The target was a UPF0033 domain-containing protein.

Target sequence: MAERQKIDARGAFCPGPLMELIAALKLASIGDEVDVWSSDKGSASDIPAWCAKVGHSVVETSEHDGYWSVVVRKAK

Starting binder: DNNFLEIPIPYRSEEPRDTADALIAFFKILLKSPHFSMLARLFESHVYVGDKKRGIGRVTFRFRRAEGSERLVREMRRILERFIELFVN

Co-folded model of the target and the binder:
Amino acid sequence: MAERQKIDARGAFCPGPLMELIAALKLASIGDEVDVWSSDKGSASDIPAWCAKVGHSVVETSEHDGYWSVVVRKAK
Amino acid sequence: DNNFLEIPIPYRSEEPRDTADALIAFFKILLKSPHFSMLARLFESHVYVGDKKRGIGRVTFRFRRAEGSERLVREMRRILERFIELFVN
């Protein structure tokens, strides 16, 4: 069963939120999901782009009050 | 030639080309940052060399030299080195 980990990277700037996501994906199993939160608009667009480029799945993105959430599923 | 600065990033990986692609994509994200805008203007090329059988790879990023660029290149090198250490193990 896939698990979803949450990472609160609000307050960090590029490349901080992406680096935290990469660290979490390294320890995850294929099929696990990671939900990373960022308040940096650049990170909100960069994270999905990088994940898709390297072959992970972007499950969803959402905008909240003061931050974005990006959910990534480890695919490889 | 002293007209250029290079950042060589060697690494070990069971998939050296995939690792290079991930590194290059991360590098392009860094170049979009306002902090590195000078390097984005000076960036010339990257070169990948790798050997899957030996599990080794290297990507070298090349920039034109300009006043102030050496410090920014050193900063970017540190970030790329941290990325590769995290990404490959």

All structures and binding effects described here were computed, not measured.

## Variant 1: positions 29, 30 and 83

The first variant combined I29T, L30I and F83M. The binder's Ile29 had rested against target Asp46 and Trp50, Leu30 against target Pro15, and Phe83 against target Met19, Ile22 and Trp50. The predicted effect on binding, judged against the starting design, was a reduction. Ile30 additionally reached target Cys14, but neither Thr29 nor Met83 touched target Trp50. Poorer nonpolar cover for that ring probably outweighed the gains.

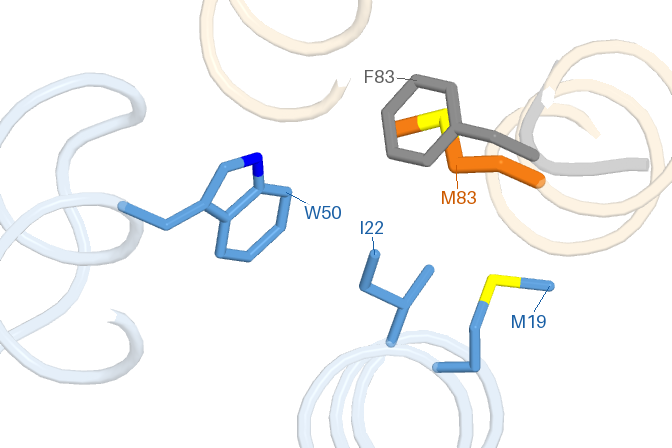
F83M near target Met19, Ile22 and Trp50, with the old side chain gray, the new one orange and target residues blue. Each close-up shows one of several predicted models, with close polar atoms joined by dashes; the text goes by what most predictions agree on, which may be fewer bonds.

## Variant 2: positions 26 and 82

F26W and R82V replaced the binder's Phe26, which lay against target Pro15, Leu18 and Met19, and Arg82, which grazed target Met19. Placed in the starting design, they shifted predicted binding sharply for the worse. No reliable complex emerged. Tryptophan may have been too bulky for the site, though its effect was not isolated.

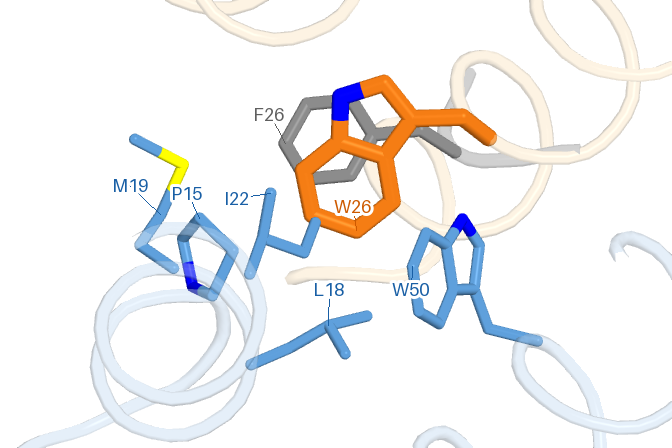
F26W near target Pro15, Leu18, Met19, Ile22 and Trp50.

## Variant 3: positions 22 and 40

A22G altered a first-helix residue whose backbone hydrogen-bonded to target Trp50, and A40G a second-helix residue with no lasting target contact. With these mutations, the binder was predicted to bind more strongly, and it became the working design. Gly22 kept the hydrogen bond and the binder's Phe87 reached target Val54, although Leu86 lost target Met19 and Asn89 lost its bond to target Lys26. Removing the methyl at position 22 may have allowed a closer fit, but neither mutation was tested alone.

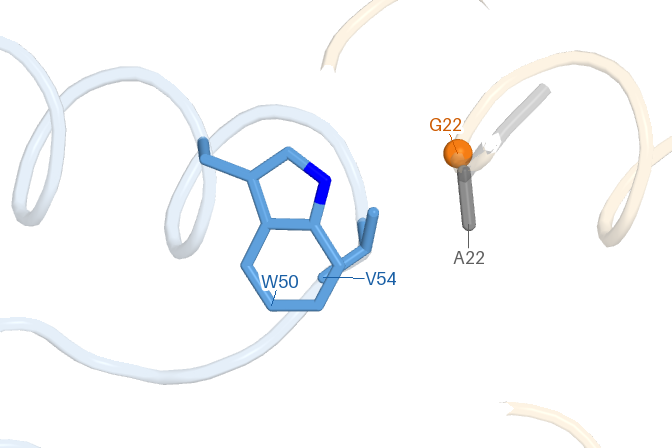
A22G near target Trp50 and Val54.

## Variant 4: positions 6, 18 and 87

Next came E6D, D18E and F87M. The binder's Glu6 had no persistent target contact, Asp18 brushed target Lys76, and Phe87 met target Trp50 and Val54. These mutations were expected to lower affinity greatly. The longer Glu18 formed a salt bridge with target Lys76, but Met87 no longer reached target Val54. The bridge apparently could not make up for losing a flat aromatic surface.

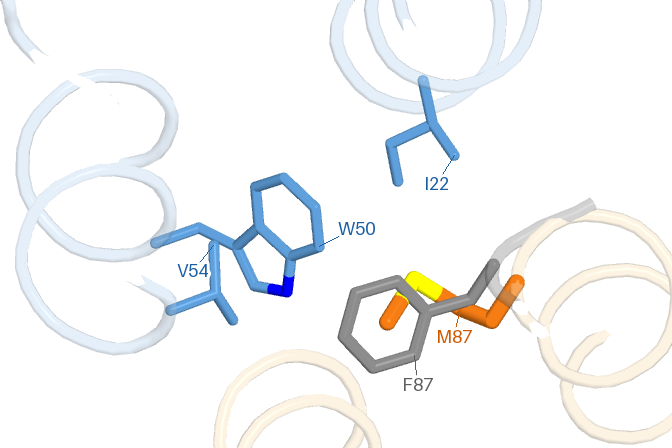
F87M near target Ile22, Trp50 and Val54.

## Variant 5: positions 14 and 25

E14P changed a binder loop residue without regular target contact, and A25L an alanine that only skimmed target Trp50 and Lys53. When both were introduced, the modelled complex was weaker. Leu25 settled against both target residues, so the contacts did not explain the loss. Proline may have strained the loop.

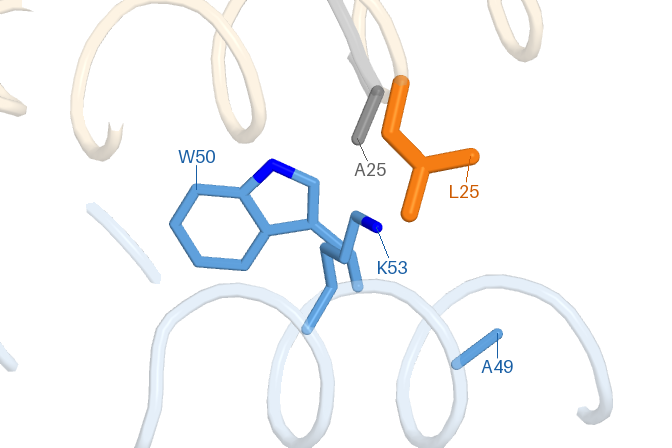
A25L near target Ala49, Trp50 and Lys53.

## Variant 6: positions 30 and 87

L30A shortened the binder's leucine beside target Pro15, while F87M again replaced the ring against target Trp50 and Val54. The computed effect on binding, relative to the working design, was a decline. Ala30 still touched target Pro15, and the binder's Ser33 gained a hydrogen bond to the backbone of target Cys14. Met87 again missed target Val54, making it the likelier liability.

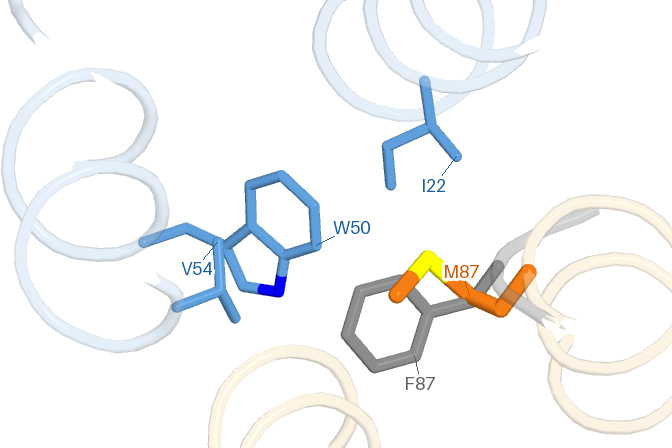
F87M near target Ile22, Trp50 and Val54.

## Variant 7: positions 26 and 29

F26L and I29T altered neighbors on the binder's first helix: Phe26 against target Pro15, Leu18 and Met19, and Ile29 against target Asp46 and Trp50. In the working design, they shifted predicted binding very unfavorably. The binder could not be placed with confidence. Shrinking both side chains, and making one polar, plausibly left the hydrophobic center underfilled.

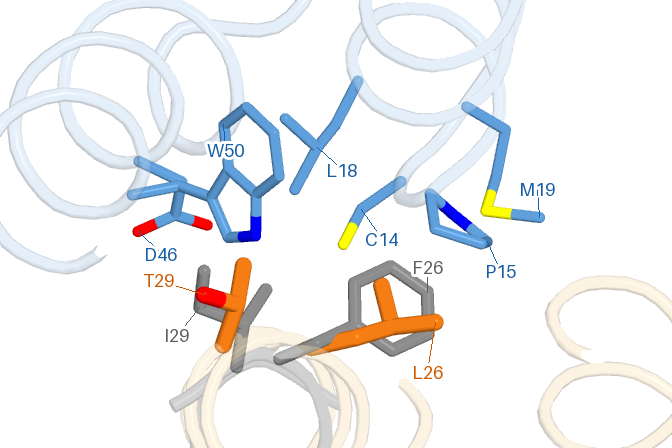
F26L and I29T near target Pro15, Leu18, Met19, Asp46 and Trp50.

## Variant 8: positions 25 and 87

A25I enlarged the binder's alanine at the edge of target Trp50 and Lys53, and F87Y added a hydroxyl to the ring touching target Trp50 and Val54. So mutated, the binder was predicted to bind far less strongly. Its position became uncertain. Isoleucine, which branches close to the backbone, may have crowded the helix face, or the hydroxyl may have been buried without a partner.

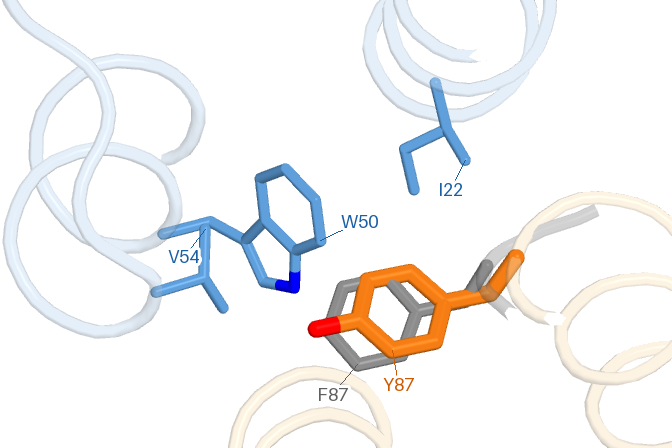
F87Y near target Ile22, Trp50 and Val54.

## Variant 9: positions 29, 82 and 89

This variant carried I29V, R82V and N89D. The binder's Ile29 had contacted target Asp46 and Trp50, Arg82 now leaned on target Met19, and Asn89 lightly touched target Lys26. The mutations were expected to lower affinity. Val82 retained target Met19, Asp89 made no salt bridge, and Val29 exchanged target Trp50 for Leu18. Uncovering the tryptophan was again a plausible cost, despite new backbone hydrogen bonds to target Lys26.

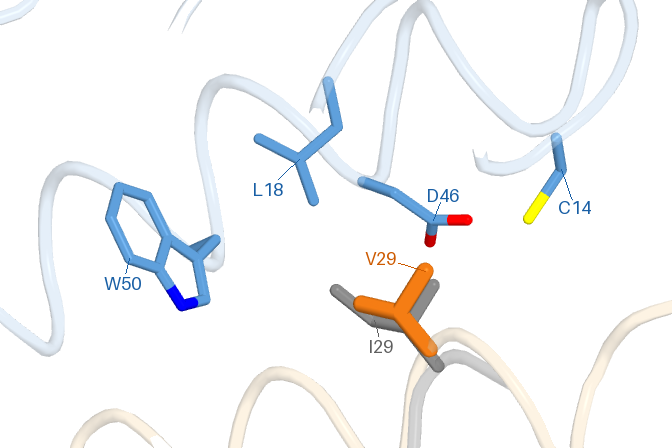
I29V near target Cys14, Leu18, Asp46 and Trp50.

## Variant 10: positions 18, 25 and 30

D18E, A25L and L30A were combined. The binder's Asp18 had only brushed target Lys76, Ala25 had grazed target Trp50 and Lys53, and Leu30 had met target Pro15. With all three introduced, the modelled complex was tighter, and this became the working design.

Glu18 remained marginal, Leu25 lay against target Trp50 and Lys53, and Ala30 kept target Pro15. The binder's Ile29 gained target Leu18, and Leu86 regained target Met19 as Phe83 lost it. More bulk at position 25 and less at 30 may have seated the helix better. Each mutation had appeared in a losing variant, so its earlier companions may have masked a benefit.

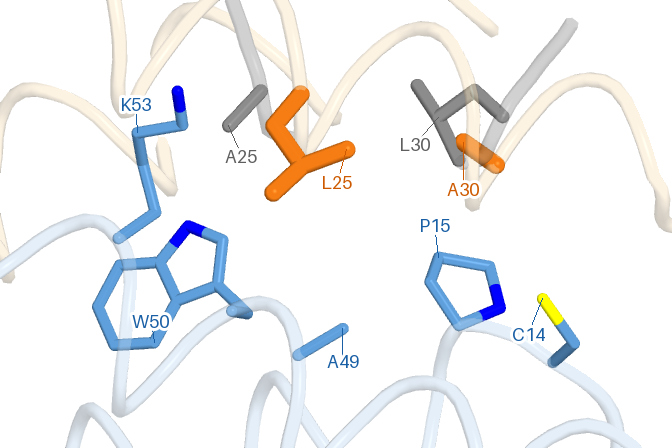
A25L and L30A near target Cys14, Pro15, Trp50 and Lys53.

## Variant 11: positions 25 and 30

L25I and A30Q replaced the binder's Leu25, against target Trp50 and Lys53, and Ala30, against target Pro15. The predicted effect on binding was a large reduction. As with the previous Ile25 variant, no dependable arrangement was found. That suggested shape mattered as well as hydrophobicity, although the longer, polar Gln30 could also have been responsible.

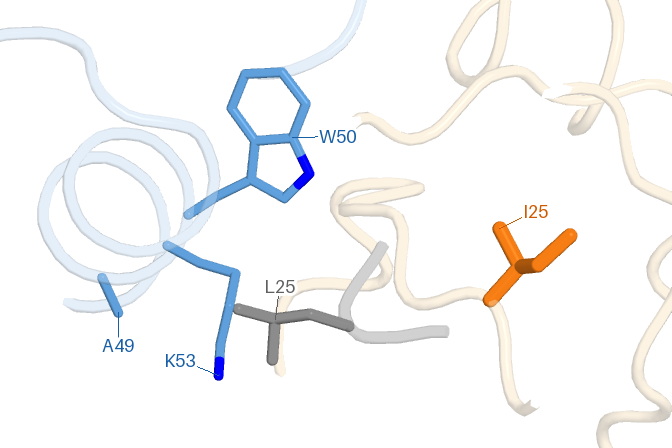
L25I near target Ala49, Trp50 and Lys53, with the variant laid onto the earlier design's pose.

## Variant 12: positions 25 and 30

L25E put a charge where the binder's leucine met target Trp50 and Lys53, and A30L restored leucine beside target Pro15. Placed in the working design, they shifted computed binding unfavorably. Glu25 touched target Lys53 without a salt bridge and lost Trp50. Leu30 kept target Pro15, but the binder's Phe26 and Ile29 lost target Ile22 and Leu18, respectively, suggesting a less snugly seated helix.

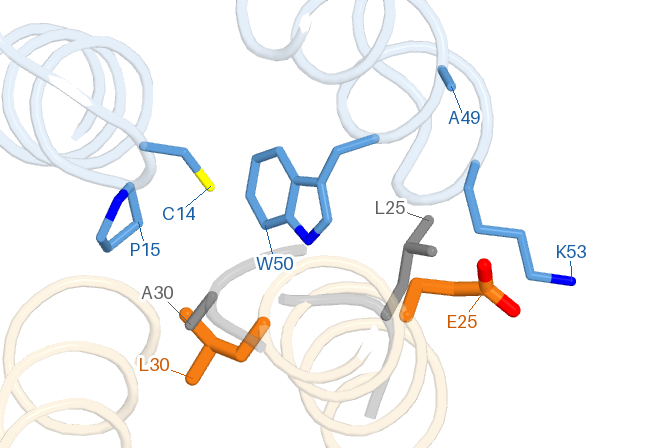
L25E and A30L near target Cys14, Pro15, Trp50 and Lys53.

## Variant 13: positions 29 and 86

I29T and L86F changed the binder's Ile29, which spanned target Leu18, Asp46 and Trp50, and Leu86, which touched target Met19 and Ala23. With this pair, the binder was predicted to bind much less strongly. No trustworthy complex resulted. Threonine may again have covered the nonpolar surface poorly, and phenylalanine may have crowded the target helix.

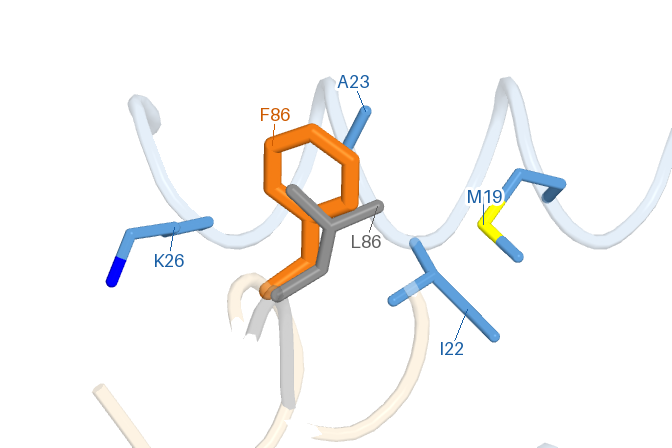
L86F near target Met19, Ile22, Ala23 and Lys26.

## Variant 14: positions 6 and 12

E6D and R12P lay in the binder's first strand, where neither original residue held a target contact. Together they were expected to raise affinity, and the variant became the working design. Neither new residue engaged the target, so contacts offered no explanation. An indirect effect, such as proline stiffening the backbone, was possible.

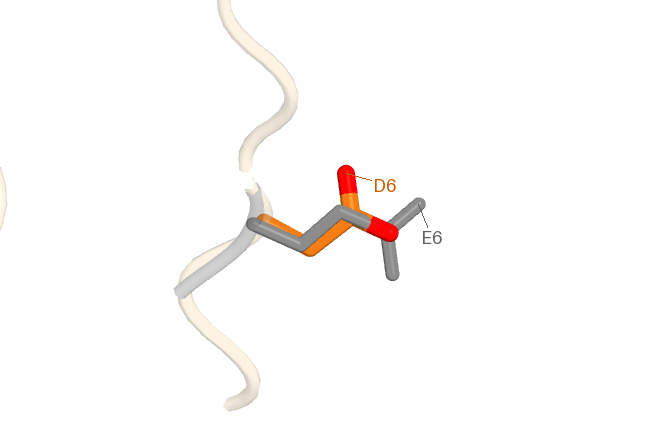
E6D, with no target residue close enough to be drawn.

## Variant 15: positions 33, 83 and 87

S33Y, F83H and F87M came together. The binder's loop residue Ser33 had hydrogen-bonded to the backbone of target Cys14, Phe83 had contacted target Met19, Ile22 and Trp50, and Phe87 target Trp50 and Val54. When these were introduced, the predicted complex was far weaker. The binder had no well-defined placement. Tyrosine probably could not reproduce serine's short-range bond, while both phenylalanine replacements may have eroded the hydrophobic patch.

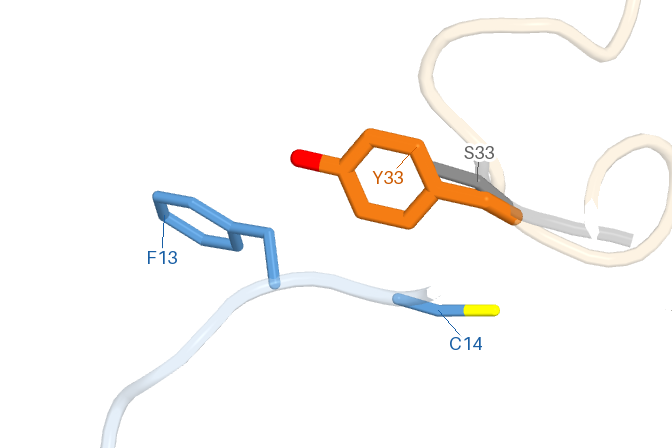
S33Y near target Phe13 and Cys14.

## Variant 16: positions 6, 25 and 30

D6E, L25A and A30L restored starting residues. The binder's Asp6 had lacked target contacts, Leu25 had lain against target Trp50 and Lys53, and Ala30 against target Pro15. The computed effect on binding, judged against the working design, was a reduction. Ala25 only skimmed its neighbors, and although Leu30 kept target Pro15, the binder's Phe26, Ile29 and Ser33 lost packing against target Ile22, Leu18 and Cys14, respectively. This supported pairing Leu25 with Ala30, without isolating either.

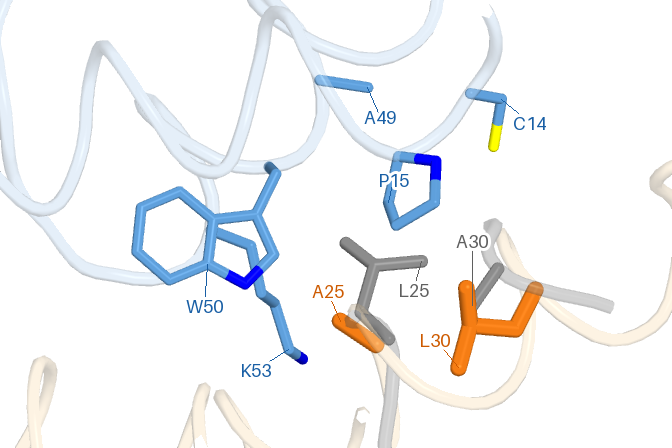
L25A and A30L near target Cys14, Pro15, Trp50 and Lys53.

## The resulting design

Variant 14 was the best overall, carrying E6D, R12P, D18E, A22G, A25L, L30A and A40G. Its interface was confidently modelled, and its predicted binding was far better than at the start.

Final binder: DNNFLDIPIPYPSEEPRETADGLILFFKIALKSPHFSMLGRLFESHVYVGDKKRGIGRVTFRFRRAEGSERLVREMRRILERFIELFVN

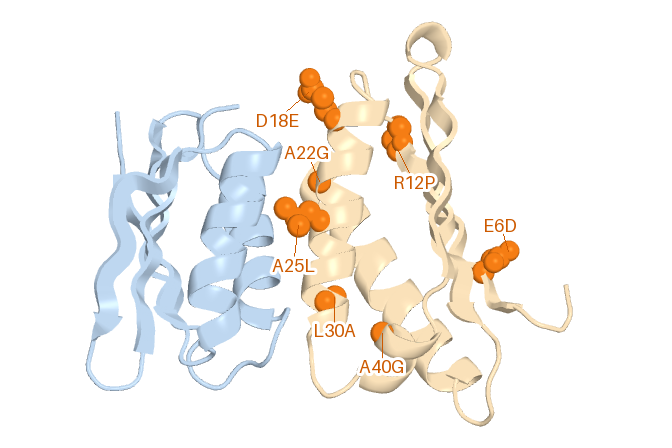
The whole final complex, with the target pale blue, the binder pale orange and side chains that differ from the start as orange spheres.

The predictions favored a nonpolar surface, built from the binder's first and third helices, covering target Trp50 and the patch of Pro15, Leu18, Met19 and Ile22. Phenylalanines at binder positions 26, 83 and 87, isoleucine at 29 and leucine at 86 carried it. Every variant replacing one of these fared worse, though always with other mutations present.

Around that center, the favored binder had glycine at 22, hydrogen-bonding through its backbone to target Trp50, leucine at 25 against target Trp50 and Lys53, and a small alanine at 30 beside target Pro15. At the rim, the binder's Arg82 leaned on target Met19, Ser33 bonded to the backbone of target Cys14, and Glu18 and Lys32 formed salt bridges with target Lys76 and Asp46, respectively.

The predictions argued against isoleucine or glutamate at binder position 25, smaller or polar residues at 29, larger rings at 26 or 86, and relying on a peripheral salt bridge to offset lost packing around target Trp50 and Val54.